# Editing a nanobody against a DUF4219 domain-containing protein

The starting design is a nanobody directed at a DUF4219 domain-containing protein from Rhizoclosmatium globosum.

Target sequence: MADKKDSDDCVKYPILEGIGNYAVWSKRLLVYLALKGITGLKEGRFISPSTTEPTKLAEWNKLDTTAKECLVRFLSDNVFMPINKSQSTQLIWNNLQATYGGKDWVT

Starting nanobody: QVQLQESGGGLVQAGGSLRLSCAASGNTFGITREGWYRQAPGKEREFVAGIRLGETYYADSVKGRFTISRDNAKNTVYLQMNSLKPEDTAVYYCAAYSVSDSEDYWGQGTQVTVSS

Backbone model:
Amino acid sequence: MADKKDSDDCVKYPILEGIGNYAVWSKRLLVYLALKGITGLKEGRFISPSTTEPTKLAEWNKLDTTAKECLVRFLSDNVFMPINKSQSTQLIWNNLQATYGGKDWVT
Amino acid sequence: QVQLQESGGGLVQAGGSLRLSCAASGNTFGITREGWYRQAPGKEREFVAGIRLGETYYADSVKGRFTISRDNAKNTVYLQMNSLKPEDTAVYYCAAYSVSDSEDYWGQGTQVTVSS
């Protein structure tokens, strides 16, 4: 059976390869995350709630796990390997933006 | 929580073949990415081949020569290396990412030496 899957991979997700496709990758990923109720990453607002609210913290931890899986899923293996996966999704996002966002010439 | 053990390395002449195995044990349910990396003396560790969500990926230098596969029943990932070249000489490491642990796991490495 060919590695070209008979299964329906009808959506071809952008895979972050480097600076050259960061803009397209980040835009598509933010849309996918928003559909899952995950917002604020671009703005630095996807932040854990206070530790004095254990129920809200547990709910956020599940959401952060979901966000992290979505984020790392669409990274090439060269981009993926050096990431500190113990960090929150917000920190991983910030580091990817700093590394691959490059100098944003659009401004 | 995950242990990875490579096997199958050795000495082979250029043009030959080897098959590496990476057996996983422990809490493997959270693993979402698996792959092979290699490190030649004096060089940075580099990606060779990987599996994520049933899709396979290869470094340009090994495309068409190497094949990664997985046996789910044995929790084992394989790297079939054909048409080996001296520049493939390296220590080969298998790696797995666990989403439940938010952690990468690495094997100890297996030496592959390709003589001309």

Residues are numbered sequentially along each chain, with no antibody numbering scheme. All structures and outcomes here are computed, and none has been measured.

The binder sits on a largely helical surface. In CDR1, T32 rests on target E69, while R33 hydrogen-bonds to the backbone of target V72 and L75 and lies against F80. Both R33 and CDR2's R52 form salt bridges with target D77, and nearby L53 leans on target R73.

In CDR3, Y97 contacts target F80 and K85, V99 meets target E69, S102 hydrogen-bonds to target K68, and D104 pairs with target K85. From the framework, Y37 and W106 cover target M81, and F47 touches target D77.

## D104→E

In the D104→E variant, predicted recognition of the target is far poorer than in the starting design. Glutamate keeps the charge that pairs with target K85 and adds one methylene, yet no reliable pose emerges. The contacts do not explain so large a loss.

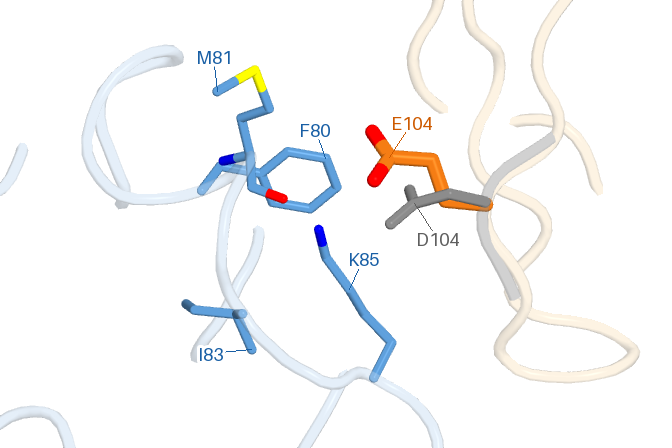
D104→E overlaid on the earlier pose near target F80, M81 and K85, with the old side chain gray, the new one orange and target residues blue. Only one of the repeated predictions is pictured each time, with dashes for its possible hydrogen bonds; the text goes by what most predictions agree on, which may be fewer bonds.

## L53→G and D104→E

The computed affinity conferred by this pair trails that of the starting design by a wide margin. Glycine removes the side chain lying on target R73, and the binder has no dependable placement. Since D104→E does the same alone, this says little about glycine.

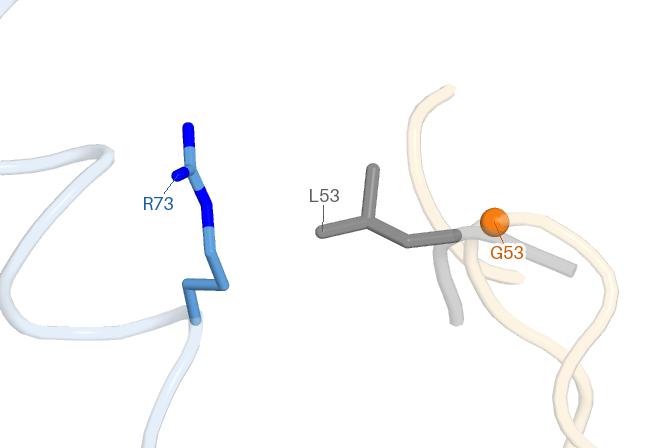
L53→G beside target R73, overlaid on the earlier pose.

## Y57→K and S102→R

If these edits were made, predicted binding would be badly compromised. Binder Y57 only grazes target D77, while S102 hydrogen-bonds to target K68. Arginine near that lysine could bring repulsion, but the pose becomes uncertain and neither edit is tested alone.

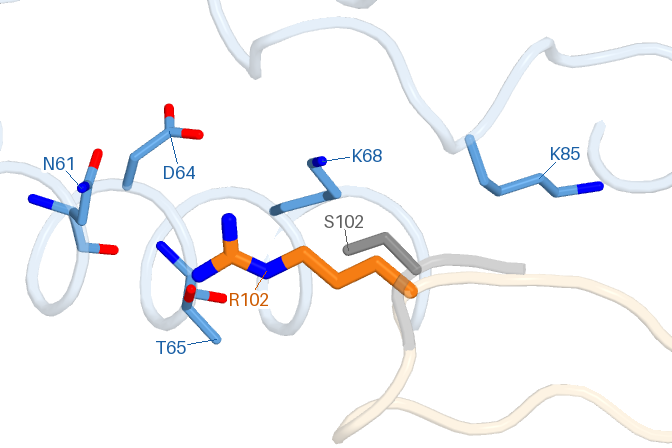
S102→R overlaid on the earlier pose near target T65, K68 and K85.

## T32→V and D104→E

With both edits present, the binder's hold is predicted to tighten. V32 rests on target E69 as threonine did, and E104 keeps the salt bridge to target K85. Elsewhere, binder R33 gains packing against target V72, R45 reaches target M81, and Y97 hydrogen-bonds to the backbone of target K85.

This variant differs from D104→E alone only at position 32, so valine makes the difference in this background. Replacing a hydroxyl with a methyl may suit the aliphatic stem of target E69. Both edits are carried forward as the best design so far.

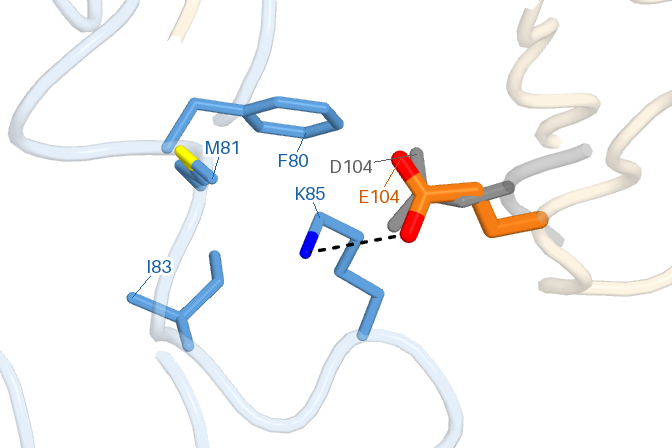
D104→E near target F80, M81 and K85.

## V32→T and E104→T

This variant's modelled grip is much looser than that of the best design so far. The hydroxyl returns beside target E69, the charge facing target K85 disappears, and no convincing pose remains. Either change could be responsible.

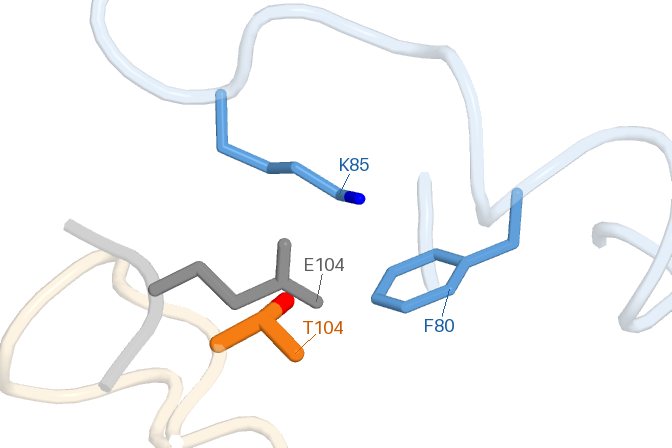
E104→T near target F80 and K85.

## R33→G and E104→D

With this pair, predicted binding moves sharply downward, and the binder's position is unresolved. Aspartate restores the starting residue opposite target K85. Glycine strips away R33's salt bridge to target D77, along with its hydrogen bonding and packing, making it the likelier cause, though it is not isolated.

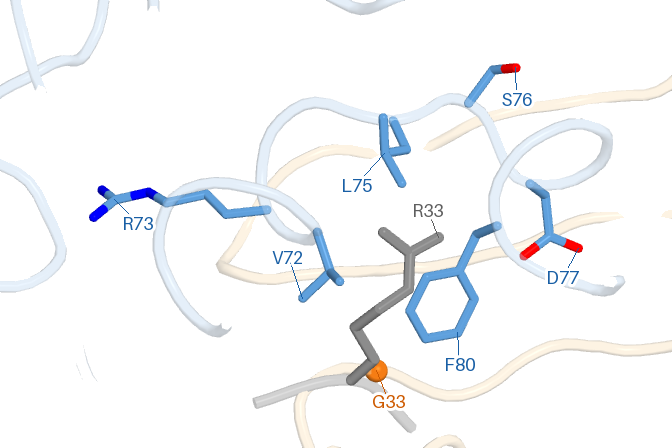
R33→G near target V72, L75, D77 and F80.

## L53→M and E104→I

In this variant, computed recognition is poorer than in the best design so far. M53 lies on target R73 as leucine did. I104 still touches target K85 but cannot form a salt bridge, a plausible source of the decline. Binder V99 picks up target T65, while R45 loses target M81.

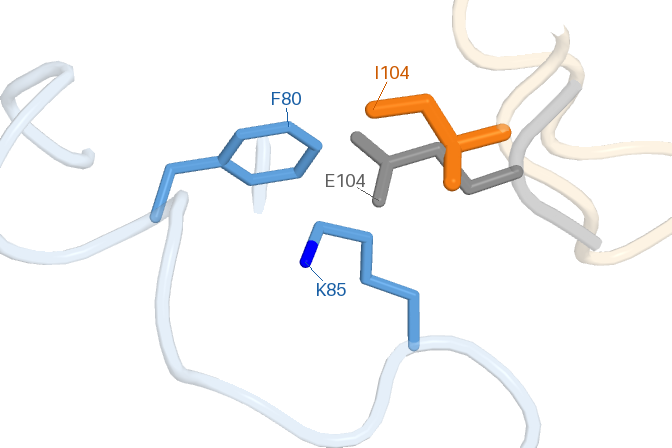
E104→I near target F80 and K85.

## V32→A

The predicted affinity with V32→A falls far short of that of the best design so far. Alanine offers only a methyl where valine packed against target E69, and no trustworthy pose is found. Being nonpolar is apparently not enough here, and valine's branched bulk seems to matter.

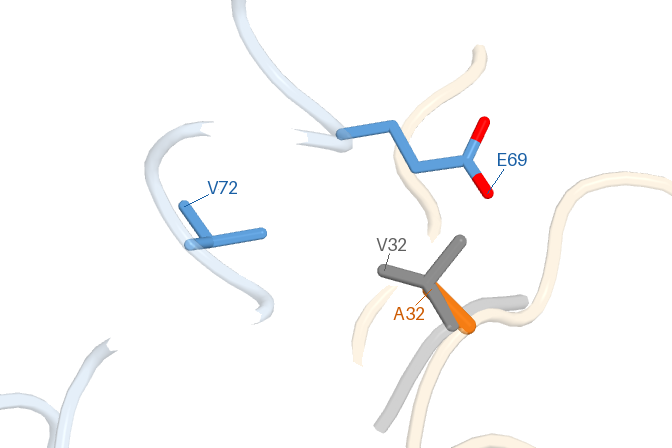
V32→A overlaid on the earlier pose near target E69 and V72.

## L53→G

If L53→G were made in the best design so far, modelled binding would improve. Leucine rested on target R73, whereas glycine hardly reaches it. Losing a contact does not explain a gain, though glycine might relieve crowding or let CDR2 bend more easily. G53 is carried forward with V32 and E104.

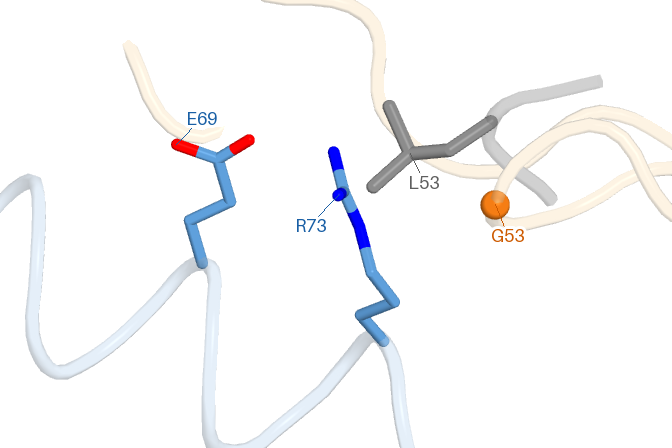
L53→G near target E69 and R73.

## V32→T and S102→G

With these edits, the binder's hold is expected to loosen greatly. The nanobody adopts a different pose, with T32 against target N95, A98 and T99 instead of E69. G102 lacks serine's hydrogen bond to target K68 and finds no lasting partner.

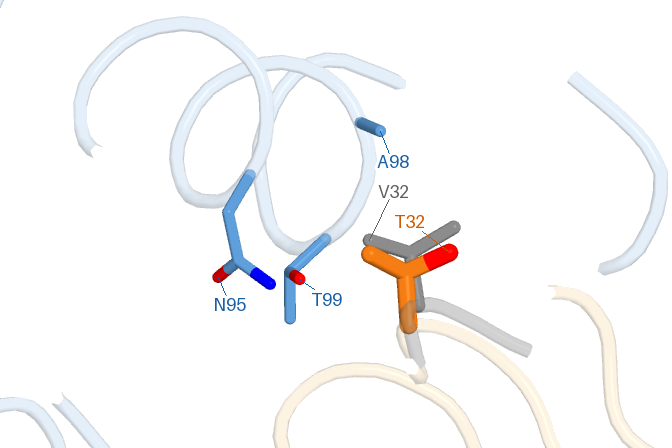
V32→T near target N95, A98 and T99, with the old binder overlaid on the new pose.

## S98→D and E104→N

This variant's predicted grip is far looser than that of the best design so far, with no settled pose. Neutral asparagine cannot reproduce the salt bridge to target K85. Binder S98 had no consistent target contact, so any effect of aspartate there may act through the shape of CDR3.

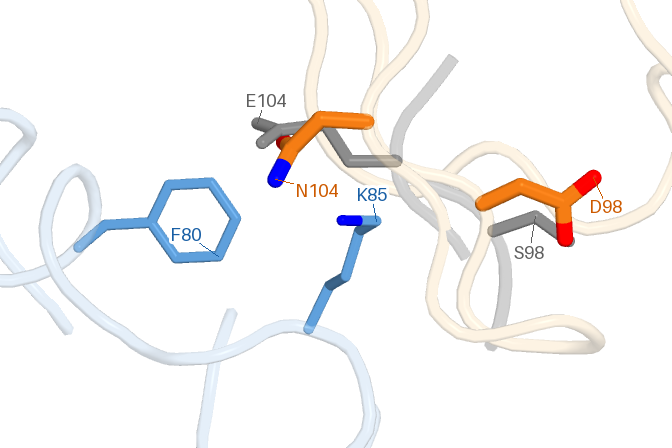
E104→N and S98→D, with target F80 and K85.

## Y97→D and V99→Y

For this pair, computed binding heads steeply downward, and the binder cannot be placed reliably. Aspartate removes the ring that lay across target V72, F80 and K85. Tyrosine adds bulk where V99 fitted against target K68 and E69. Lost packing and crowding are both plausible.

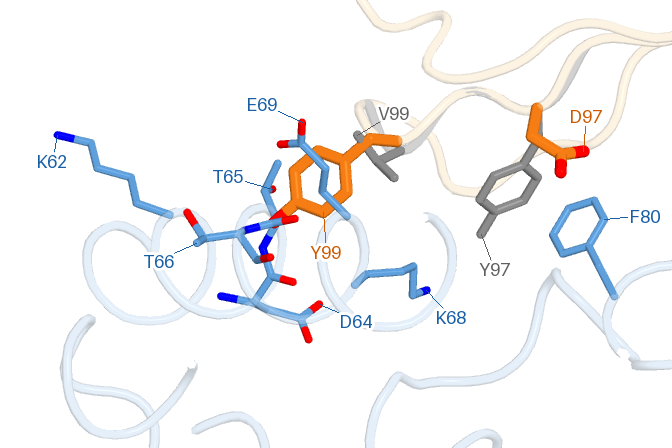
V99→Y and Y97→D overlaid on the earlier pose near target T65, K68, E69 and F80.

## G53→L and E104→T

Here, predicted recognition is much poorer than in the best design so far, and the pose is indeterminate. Leucine returns beside target R73, and threonine removes the charge facing target K85. Leucine was compatible with the pose earlier, so suspicion falls mainly on T104.

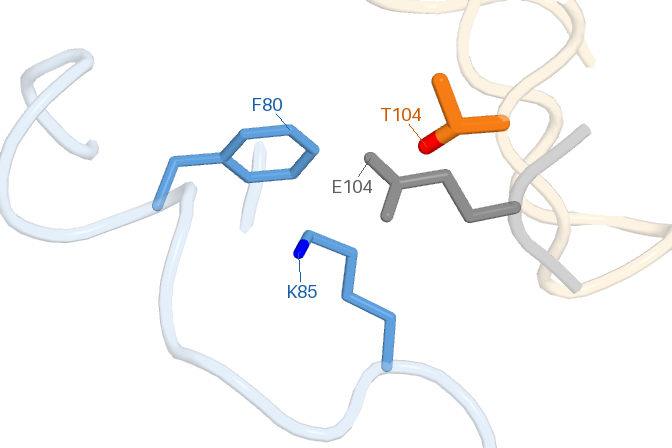
E104→T beside target F80 and K85.

## Y57→F and S102→G

The modelled affinity conferred by this pair trails that of the best design so far. F57 skims target D77 just as tyrosine did. G102 gives up the hydrogen bond to target K68 and only brushes target K68, K85 and S86. That lost bond is the more visible explanation, though the edits are not separated.

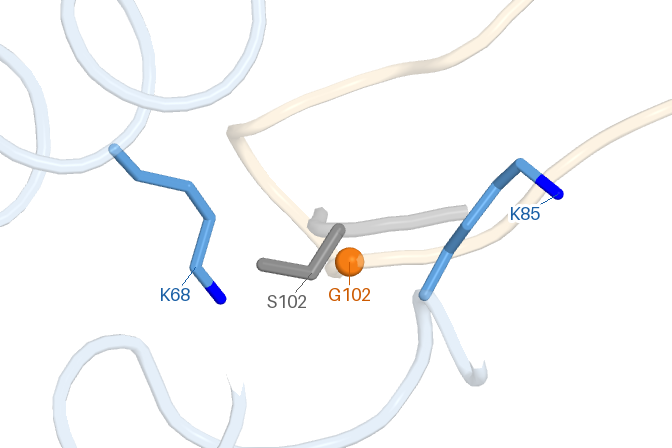
S102→G near target K68 and K85.

## E104→R

If E104→R were made, predicted binding would be severely compromised. A positive side chain replaces the acidic partner of target K85, and no credible pose results. Repulsion between like charges is a natural inference, and arginine's length may add to the difficulty.

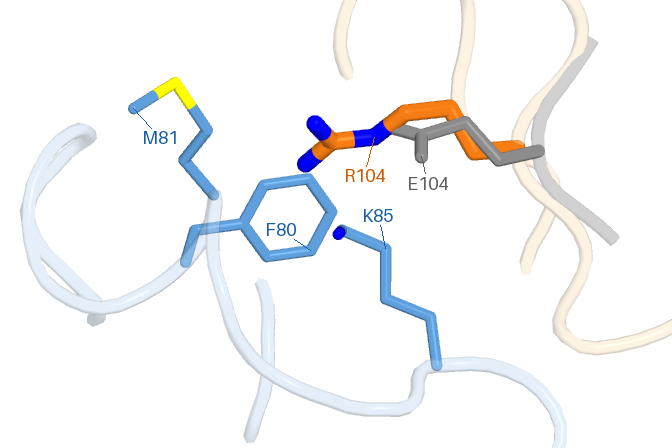
E104→R overlaid on the earlier pose near target F80, M81 and K85.

## V32→H and Y97→F

With both edits present, the computed hold loosens greatly. The binder shifts pose: H32 leaves target E69 for A98 and T99, and F97 lies on target W105. Histidine is larger and more polar than valine, while phenylalanine lacks the hydroxyl that probably bonded to the backbone of target K85. Either could unsettle the original fit.

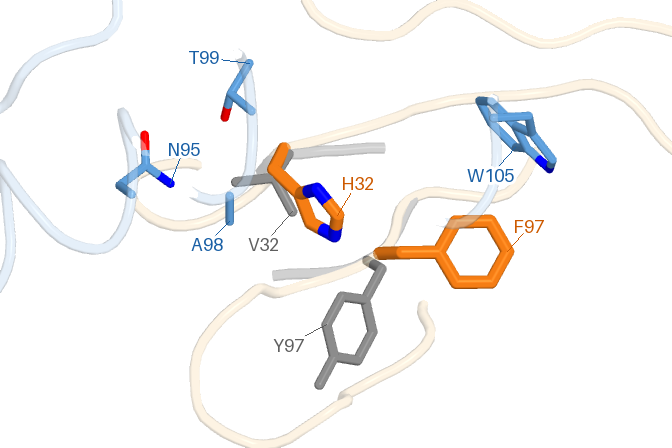
Y97→F and V32→H near target N95, A98, T99 and W105, with the old binder overlaid on the new pose.

## F29→S and E34→I

This variant's predicted grip is tighter than that of the best design so far. Neither original CDR1 residue had a steady contact with the target. Now S29 grazes target A2, and I34 packs against target M1, a suitably nonpolar partner. Binder I31 also meets target M1, and framework R70 forms a salt bridge with target D3.

The gain may come from engaging the target's N-terminus, although the edits cannot be credited separately. Both are carried forward.

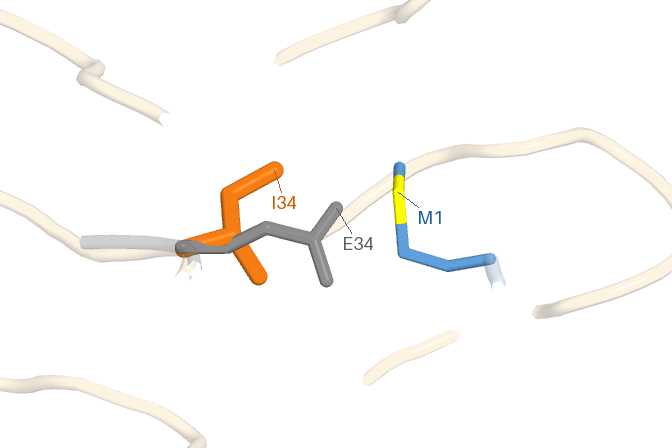
E34→I beside target M1.

## Y97→W

With Y97→W, predicted binding turns sharply downward. Tryptophan still covers target V72, F80 and K85 and reaches K68 too, but the hydrogen bond to the backbone of target K85 is gone. Extra surface apparently cannot replace tyrosine's fit and hydroxyl.

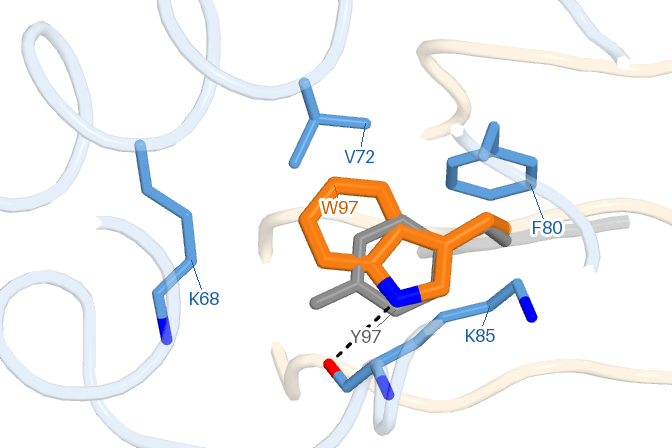
Y97→W near target K68, V72, F80 and K85.

## What this target wants from a binder

The best design overall carries F29→S, T32→V, E34→I, L53→G and D104→E. It is predicted to bind far better than the starting design, with moderate confidence in the modelled interface.

Final nanobody: QVQLQESGGGLVQAGGSLRLSCAASGNTSGIVRIGWYRQAPGKEREFVAGIRGGETYYADSVKGRFTISRDNAKNTVYLQMNSLKPEDTAVYYCAAYSVSDSEEYWGQGTQVTVSS

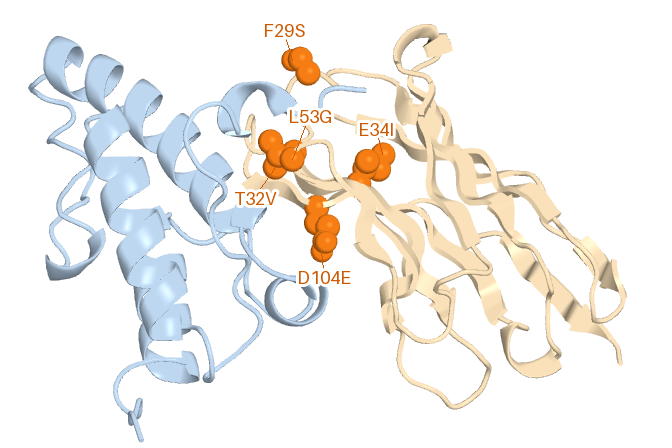
The final complex, with the target pale blue, the binder pale orange and side chains that differ from the start as orange spheres.

The predictions favor a binder with arginines at 33 and 52 to meet target D77 and the neighbouring backbone, and tyrosine at 97 to cover target F80 and bond to the backbone of K85. They favor valine at 32 against target E69, and an acidic residue at 104 facing target K85. Glutamate works there alongside V32, but is never shown to beat aspartate.

In the same background, glycine is preferred to leucine at binder position 53. The S29 and I34 pair is favored as well, with nonpolar side chains meeting target M1. Binder V99 and S102 are worth keeping near target K68, as are framework Y37 and R45 on target M81, though these are not tested individually.

The clearest things to avoid in the binder are alanine at 32, tryptophan at 97 and arginine at 104. Polar residues at 32, neutral ones at 104, and the loss of R33 or S102 also look unfavorable, though mostly on the evidence of paired edits.